# Mutating a nanobody against a lumazine-binding protein

The target was a lumazine-binding protein from Bacteroidota, possibly a single domain of it.

Target sequence: MKTTKEDSLAITQALEDYYFKGIYEGDTDKLRKVLNPGTLLFADIKGQPYFKTLDQYLDGVANRQSPKDSGKPFKGTVISVEVINTIAVAKVHVKMYEFNYDELLSFHKIDNRWMMVNKMFTDVSE

Starting nanobody, numbered sequentially along the chain: DVQLVESGGGLVQPGGSLRLSCAASESTLSPYGIAWYRQGPGEQRELVAVIYSGGGTDYADSVKGRFTISRDNAKNMVYLLMSNLRPEDTAVYYCNRGPSGPWGQGTQVTVSS

In silico complex, binder last:
Amino acid sequence: MKTTKEDSLAITQALEDYYFKGIYEGDTDKLRKVLNPGTLLFADIKGQPYFKTLDQYLDGVANRQSPKDSGKPFKGTVISVEVINTIAVAKVHVKMYEFNYDELLSFHKIDNRWMMVNKMFTDVSE
Amino acid sequence: DVQLVESGGGLVQPGGSLRLSCAASESTLSPYGIAWYRQGPGEQRELVAVIYSGGGTDYADSVKGRFTISRDNAKNMVYLLMSNLRPEDTAVYYCNRGPSGPWGQGTQVTVSS
Repeated sequence: MKTTKEDSLAITQALEDYYFKGIYEGDTDKLRKVLNPGTLLFADIKGQPYFKTLDQYLDGVANRQSPKDSGKPFKGTVISVEVINTIAVAKVHVKMYEFNYDELLSFHKIDNRWMMVNKMFTDVSE
Repeated sequence: DVQLVESGGGLVQPGGSLRLSCAASESTLSPYGIAWYRQGPGEQRELVAVIYSGGGTDYADSVKGRFTISRDNAKNMVYLLMSNLRPEDTAVYYCNRGPSGPWGQGTQVTVSS
């Protein structure tokens, strides 16, 4: 029997295999496997508002040195996943360079695949 | 992929308890959410409990309040503490990252009066 717990695990694996690894490696093809084309990204970073479309975000990923190549710290952690039917929110923590991001990631089940459609995040550095 | 080995199963009376262990010898578990599944005779494999890499947990309704999933990242282990066991909990129990293989041998839990 497929349950919301099975959906939460599917989302978790997509985050682990595509989202975190994609960010770590700077691999935009991997990121596109979990990020829906219409995804929007919103944040405040050090008092500065941040807004990107998916294409703007991926362009930035492609044109920066990846965490893997930099040798700087990276760690992605799934805190929780809440599923309601075909929508979900995952809370994750991402340590990246000198930043500690808390992220709320919205997902929609599209064609039997969980795809991220919105990313809201903030730096919670100590 | 992560290679996982289940242990701790056995024969137990109804109302009894068992603690199952999920170990990895060649991979670090801490980055991953880990789940316990079970498969009873003639049944499909079903998800029982999930623990996320950050420590949050989820349970199937049938085991909620009786089973506790936990992790010890320092020992590279995930556990399933099963309490107040019932005959319908009889199954082979597996741990894995998700429903896709590879699956280990599992550990048999038999609850019999």

All structures and binding effects described here came from computation, not from measurement.

## 1. Gly33 to Asn

In the nanobody's CDR1, the backbone of Gly33 hydrogen-bonded to target Glu16. With Asn there, the design outperformed the start in silico and became the working design.

The pose shifted: binder Asn33, Leu47 and Val50 settled against target Leu9, and binder Asp1 formed a salt bridge with target Lys21. Covering the hydrophobic leucine probably helped offset lost hydrogen bonds to target Ser8, Glu16 and Val78.

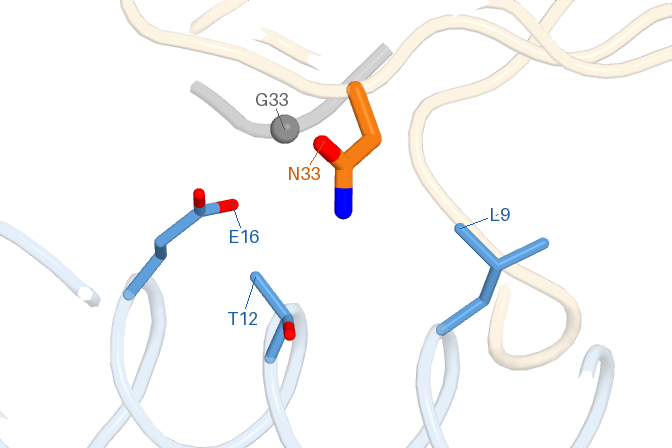
Gly33 to Asn, with the old residue gray, the new one orange, and target Leu9, Thr12 and Glu16 blue. In every panel, a dashed line is a polar contact in that particular model; the discussion ignores those that don't recur across predictions.

## 2. Val50 to Phe, Tyr52 to Gln, Gly98 to Tyr

In CDR2, Val50 rested against target Leu9 and Tyr52 grazed target Lys5; Gly98 in CDR3 brushed target Leu9 and Gln13. The triple mutant underperformed badly in silico.

No reliable pose emerged. The new rings at 50 and 98 may have crowded the target helix, although no mutation was isolated.

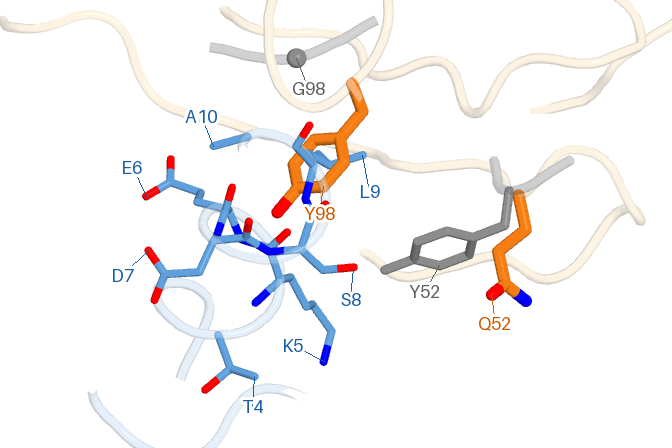
Gly98 to Tyr and Tyr52 to Gln, overlaid on the earlier pose beside target residues Thr4 through Ala10.

## 3. Val50 to Ile, Gly98 to Pro, Gly101 to Asp

Binder Val50 and Gly98 lay by target Leu9, while the backbone of CDR3's Gly101 hydrogen-bonded to target Gln13. The modelled interaction became much weaker.

The nanobody could not be placed with confidence. Replacing two flexible glycines perhaps changed the shapes available to CDR3.

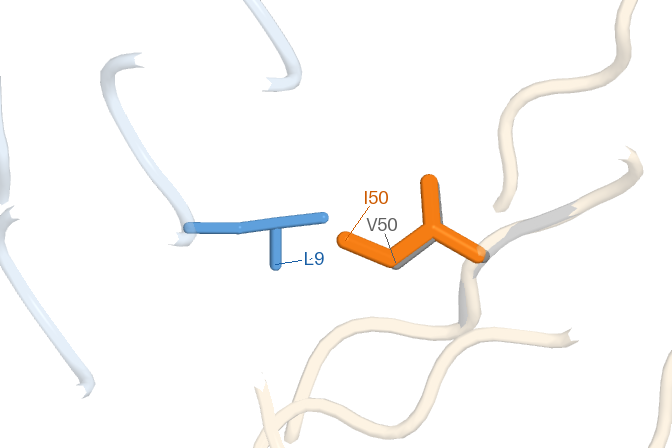
Val50 to Ile beside target Leu9, overlaid on the earlier pose.

## 4. Gly101 to Ser

This design changed only binder Gly101, the backbone partner of target Gln13. It fell far short of the working design in silico.

Its binding position was uncertain, so contacts offered no explanation. The loop, as arranged in this working design, may have accommodated a side chain poorly.

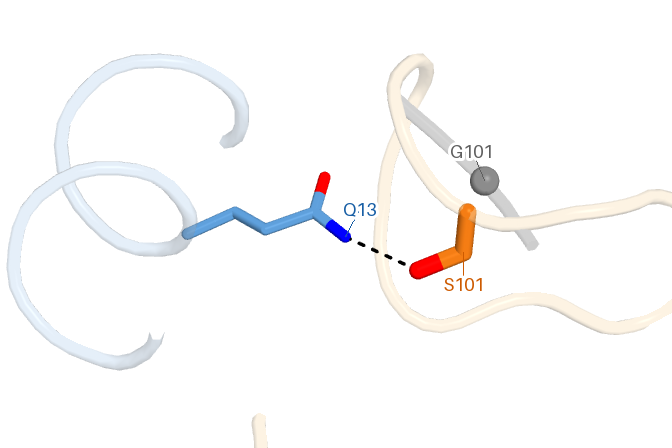
Gly101 to Ser beside target Gln13.

## 5. Pro99 to Phe

Pro99 in CDR3 nestled against target Leu9 and Ala10. Phenylalanine weakened the modelled interaction sharply.

No dependable complex was predicted. Proline is compact and restrains the backbone, so the mutation plausibly cost both fit and loop shape.

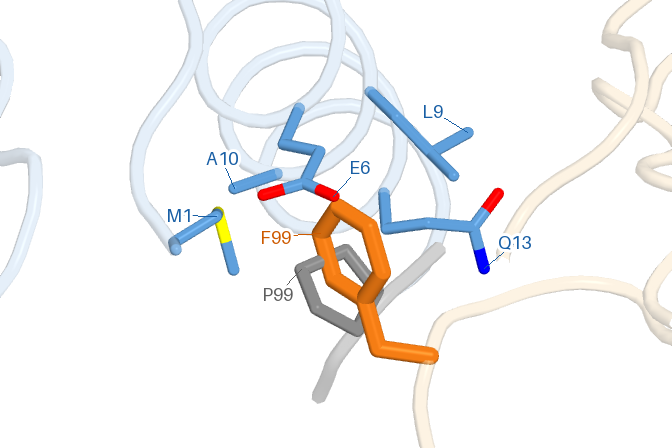
Pro99 to Phe among target Met1, Glu6, Leu9, Ala10 and Gln13.

## 6. Tyr32 to Phe, Val50 to Thr, Asp58 to Ser

Binder Tyr32 lay against target Glu16, binder Val50 against target Leu9, and CDR2's Asp58 formed a salt bridge with target Lys5. In silico, this combination underperformed by a wide margin.

The pose was unresolved. Losing a hydroxyl, a hydrophobic contact or a complementary charge could each have contributed.

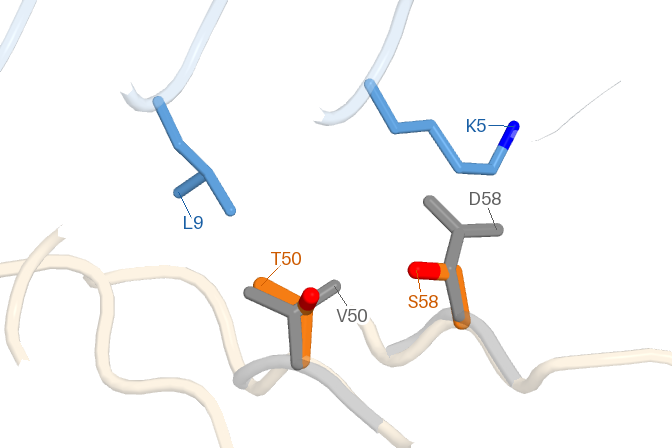
Asp58 to Ser and Val50 to Thr, overlaid on the earlier pose near target Lys5 and Leu9.

## 7. Pro31 to Asp

Pro31 in CDR1 had no consistent contact with the target. The modelled interaction grew stronger, and Asp31 joined Asn33 in the working design.

The new carboxylate formed a salt bridge with target Lys75. That pairing probably outweighed the loss of the hydrogen bond between binder Gly101 and target Gln13.

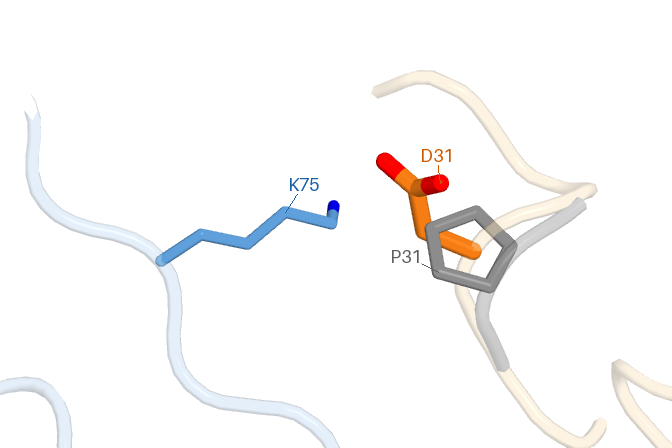
Pro31 to Asp beside target Lys75.

## 8. Asn33 to Ala, Gly56 to Thr, Gly101 to Ser

Binder Asn33 leaned on target Leu9, CDR2's Gly56 had no stable partner, and binder Gly101 now only skimmed target Gln13. This design outperformed the working design in silico, and all three mutations were carried forward.

The pose shifted again. Hydrogen bonds linked the binder's Ala33 backbone to target Glu16, its Thr56 to the backbone of target Ile79, and its Ser101 to target Gln13. Binder Tyr52 also regained its bond to target Ser8. This wider network likely helped, though no single mutation could be credited. Ser101, damaging on its own earlier, was tolerated in these new surroundings.

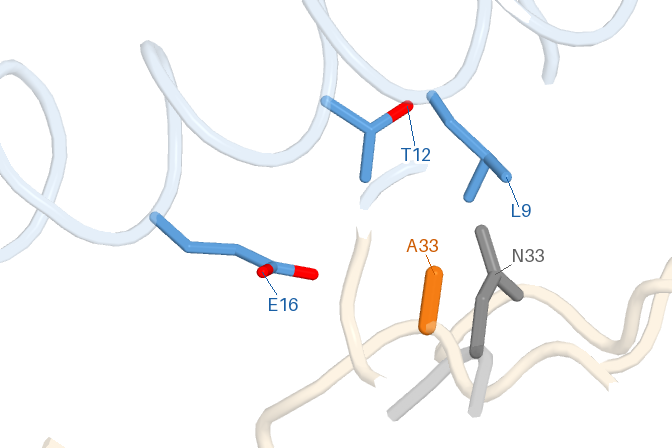
Asn33 to Ala near target Leu9, Thr12 and Glu16.

## 9. Tyr32 to Asp

Binder Tyr32 rested on target Glu16. With aspartate, the modelled interaction was far weaker.

Asp32 still pressed against that glutamate, bringing two negative charges together, and binder Thr56 lost its bond to target Ile79. Repulsion probably compounded the loss of the ring.

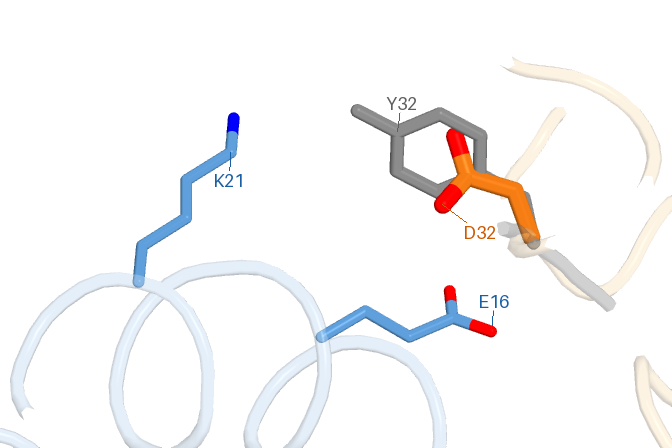
Tyr32 to Asp near target Glu16 and Lys21.

## 10. Tyr52 to His, Asp58 to Leu, Tyr59 to Arg

Binder Tyr52 hydrogen-bonded to target Ser8 and lay against target Thr12. Binder Asp58 contacted target Lys5, which binder Tyr59 only grazed. The design underperformed heavily in silico.

His52 bonded to target Thr12 instead of Ser8, Leu58 lost the lysine contact, and Arg59 hardly engaged. Binder Arg97 also approached the like-charged target Lys21. Removing an acid and adding a base near target Lys5 may have worsened the charge match.

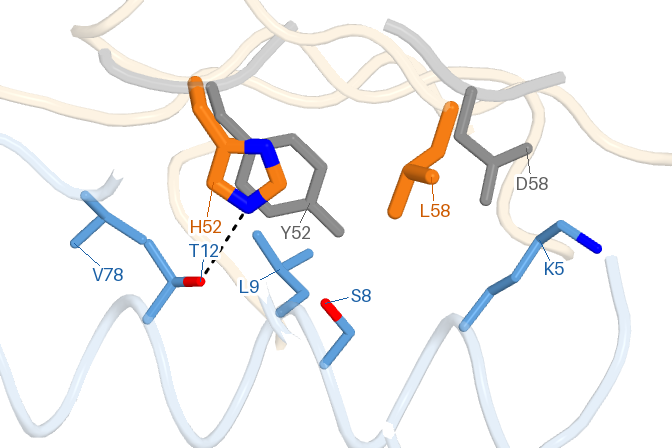
Tyr52 to His and Asp58 to Leu, with target Lys5, Ser8, Leu9, Thr12 and Val78.

## 11. Tyr32 to Ser

Serine replaced binder Tyr32, the aromatic neighbour of target Glu16. The modelled interaction weakened.

Ser32 scarcely reached the glutamate, and binder Ser100 lost a hydrogen bond to target Gln13. Since this neutral residue also hurt, though less than aspartate, both size and charge seemed to matter here.

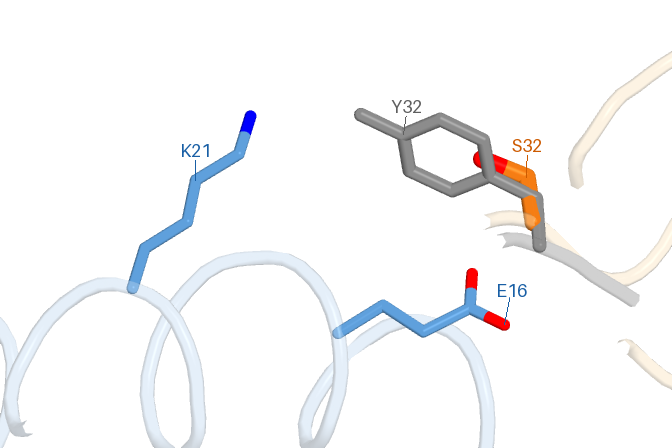
Tyr32 to Ser near target Glu16 and Lys21.

## 12. Val50 to Pro, Ser53 to Gly, Ser100 to Gly

Binder Val50 now touched target Leu9 only lightly. CDR2's Ser53 hydrogen-bonded to the backbone of target Val78, and CDR3's Ser100 bonded to target Gln13 through backbone and side chain. Together the mutations made the modelled interaction much weaker.

Binder Pro50 and Tyr52 gained contact with target Leu9, but neither glycine kept the serine's hydrogen bonds. The extra packing apparently could not compensate, and proline may also have strained the backbone.

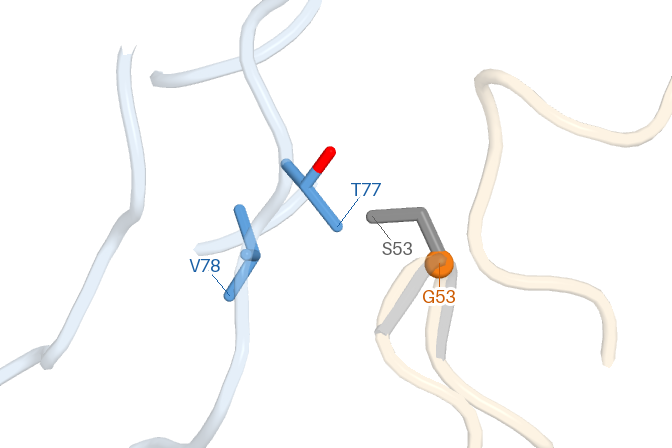
Ser53 to Gly beside target Thr77 and Val78.

## 13. Ser30 to Thr, Tyr52 to Val, Gly98 to Asn

Binder Ser30 and Gly98 made glancing contacts with target Lys75 and Gln13, respectively, while binder Tyr52 engaged target Ser8 and Thr12. This variant greatly underperformed the working design in silico.

No trustworthy pose was found. Valine lacks tyrosine's reach and hydroxyl, a plausible cause, but replacing Gly98 could also have mattered.

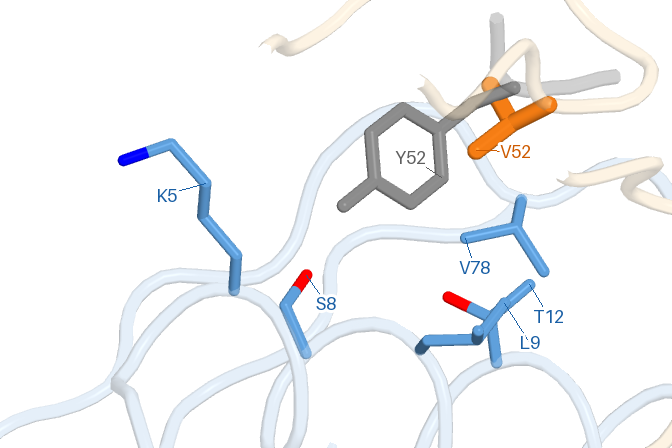
Tyr52 to Val among target Lys5, Ser8, Leu9, Thr12 and Val78.

## 14. Val50 to Tyr, Ser53 to Tyr, Arg97 to Tyr

Binder Val50 brushed target Leu9, binder Ser53 bonded to target Val78, and CDR3's Arg97 formed salt bridges with target Glu16 and Asp17. A far weaker modelled interaction followed.

The complex had no well-defined arrangement. Added bulk and the loss of arginine's charge were both likely contributors.

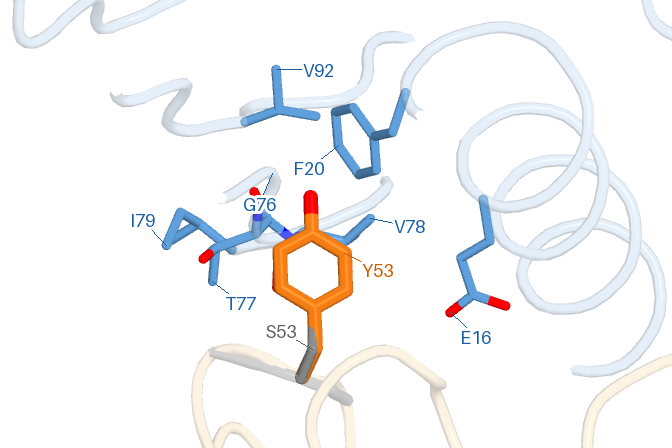
Ser53 to Tyr, overlaid on the earlier pose near target Glu16, Phe20, Thr77, Val78 and Ile79.

## 15. Ser30 to Gly, Asp31 to Ser, Val50 to Leu

Target Lys75 formed a salt bridge with binder Asp31 and lightly touched binder Ser30, while binder Val50 just reached target Leu9. The design outperformed its parent in silico and became the working design.

Leu50 fitted against target Leu9, and binder Tyr52 traded target Thr12 for the strand residues Val78, Ser80 and Val81. Gly30 and Ser31 made little contact, and the salt bridge disappeared. Improved packing probably outweighed that loss, although leucine was never tested alone.

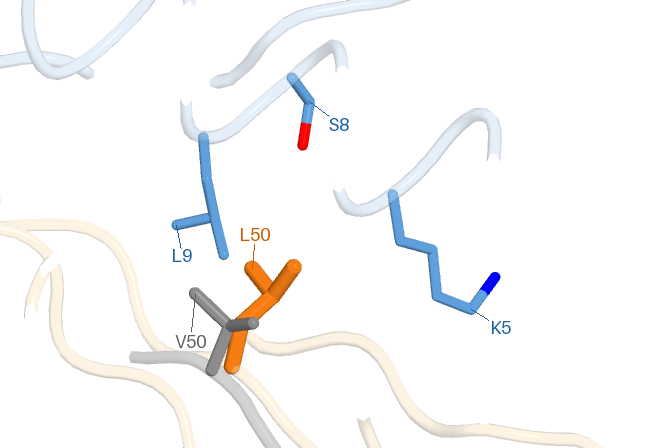
Val50 to Leu near target Lys5, Ser8 and Leu9.

## 16. Tyr32 to Arg, Thr56 to Ile, Asp58 to Trp

Binder Tyr32 lay on target Glu16, binder Thr56 bonded to the backbone of target Ile79, and binder Asp58 paired with target Lys5. The modelled interaction weakened greatly.

Arg32 gained salt bridges with target Glu16 and Asp17 but sat near the positive target Lys21. Ile56 and Trp58 touched their old partners without the hydrogen bond or salt bridge. Binder Leu50 lost contact with target Leu9, as did binder Tyr52 with target Val78 and Ser80. These costs evidently exceeded the gains.

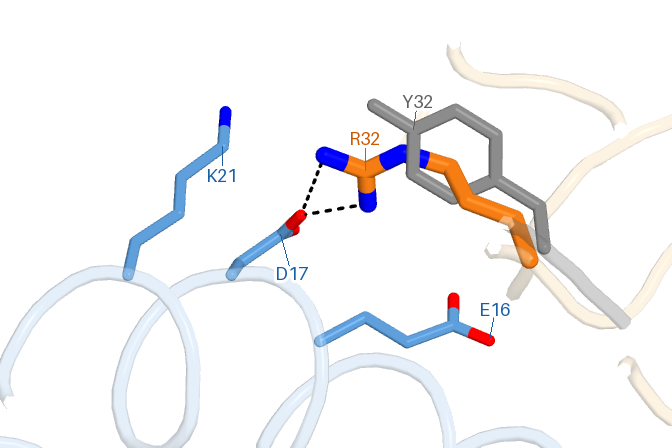
Tyr32 to Arg near target Glu16, Asp17 and Lys21.

## What the predictions favored

Design 15 was the best overall, far outperforming the start in silico with a confidently predicted interface. It carried Ser30 to Gly, Pro31 to Ser, Gly33 to Ala, Val50 to Leu, Gly56 to Thr and Gly101 to Ser.

Final sequence: DVQLVESGGGLVQPGGSLRLSCAASESTLGSYAIAWYRQGPGEQRELVALIYSGGTTDYADSVKGRFTISRDNAKNMVYLLMSNLRPEDTAVYYCNRGPSSPWGQGTQVTVSS

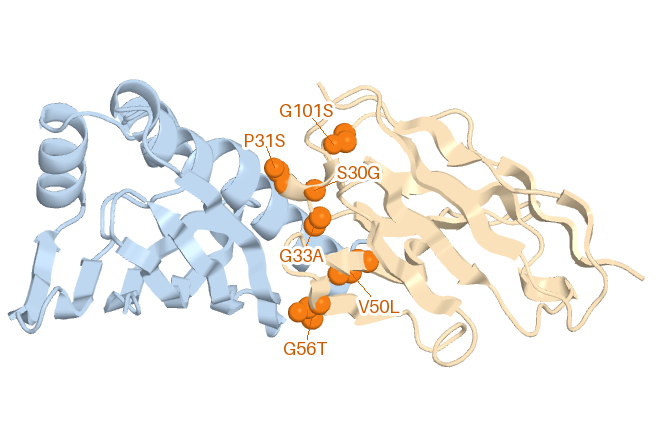
The final complex, with the target pale blue, the binder pale orange and side chains changed from the start as orange spheres.

Along the target helix, the predictions favored aliphatic cover for Leu9, supplied by binder Ala35, Leu47 and Leu50, with compact binder Pro99 against target Ala10. Complementary charges flanked this patch: binder Asp58 for target Lys5, and binder Arg97 for target Glu16 and Asp17. That glutamate also met the binder's Tyr32 ring and Ala33 backbone, while the binder's small, polar Ser100 and Ser101 bonded to target Gln13.

Along the target strand from Val78 to Val81, they favored backbone hydrogen bonding by binder Ser53, Gly54 and Thr56, plus aromatic packing by binder Tyr52, which also bonded to target Ser8.

They disfavored a small or acidic residue at binder position 32 and phenylalanine at 99. Designs replacing binder Tyr52, Ser53, Asp58, Arg97 or Gly98 also fared poorly, but always carried other mutations, so keeping those residues was the cautious reading. New salt bridges did not ensure stronger predicted binding when existing packing and hydrogen bonds were lost.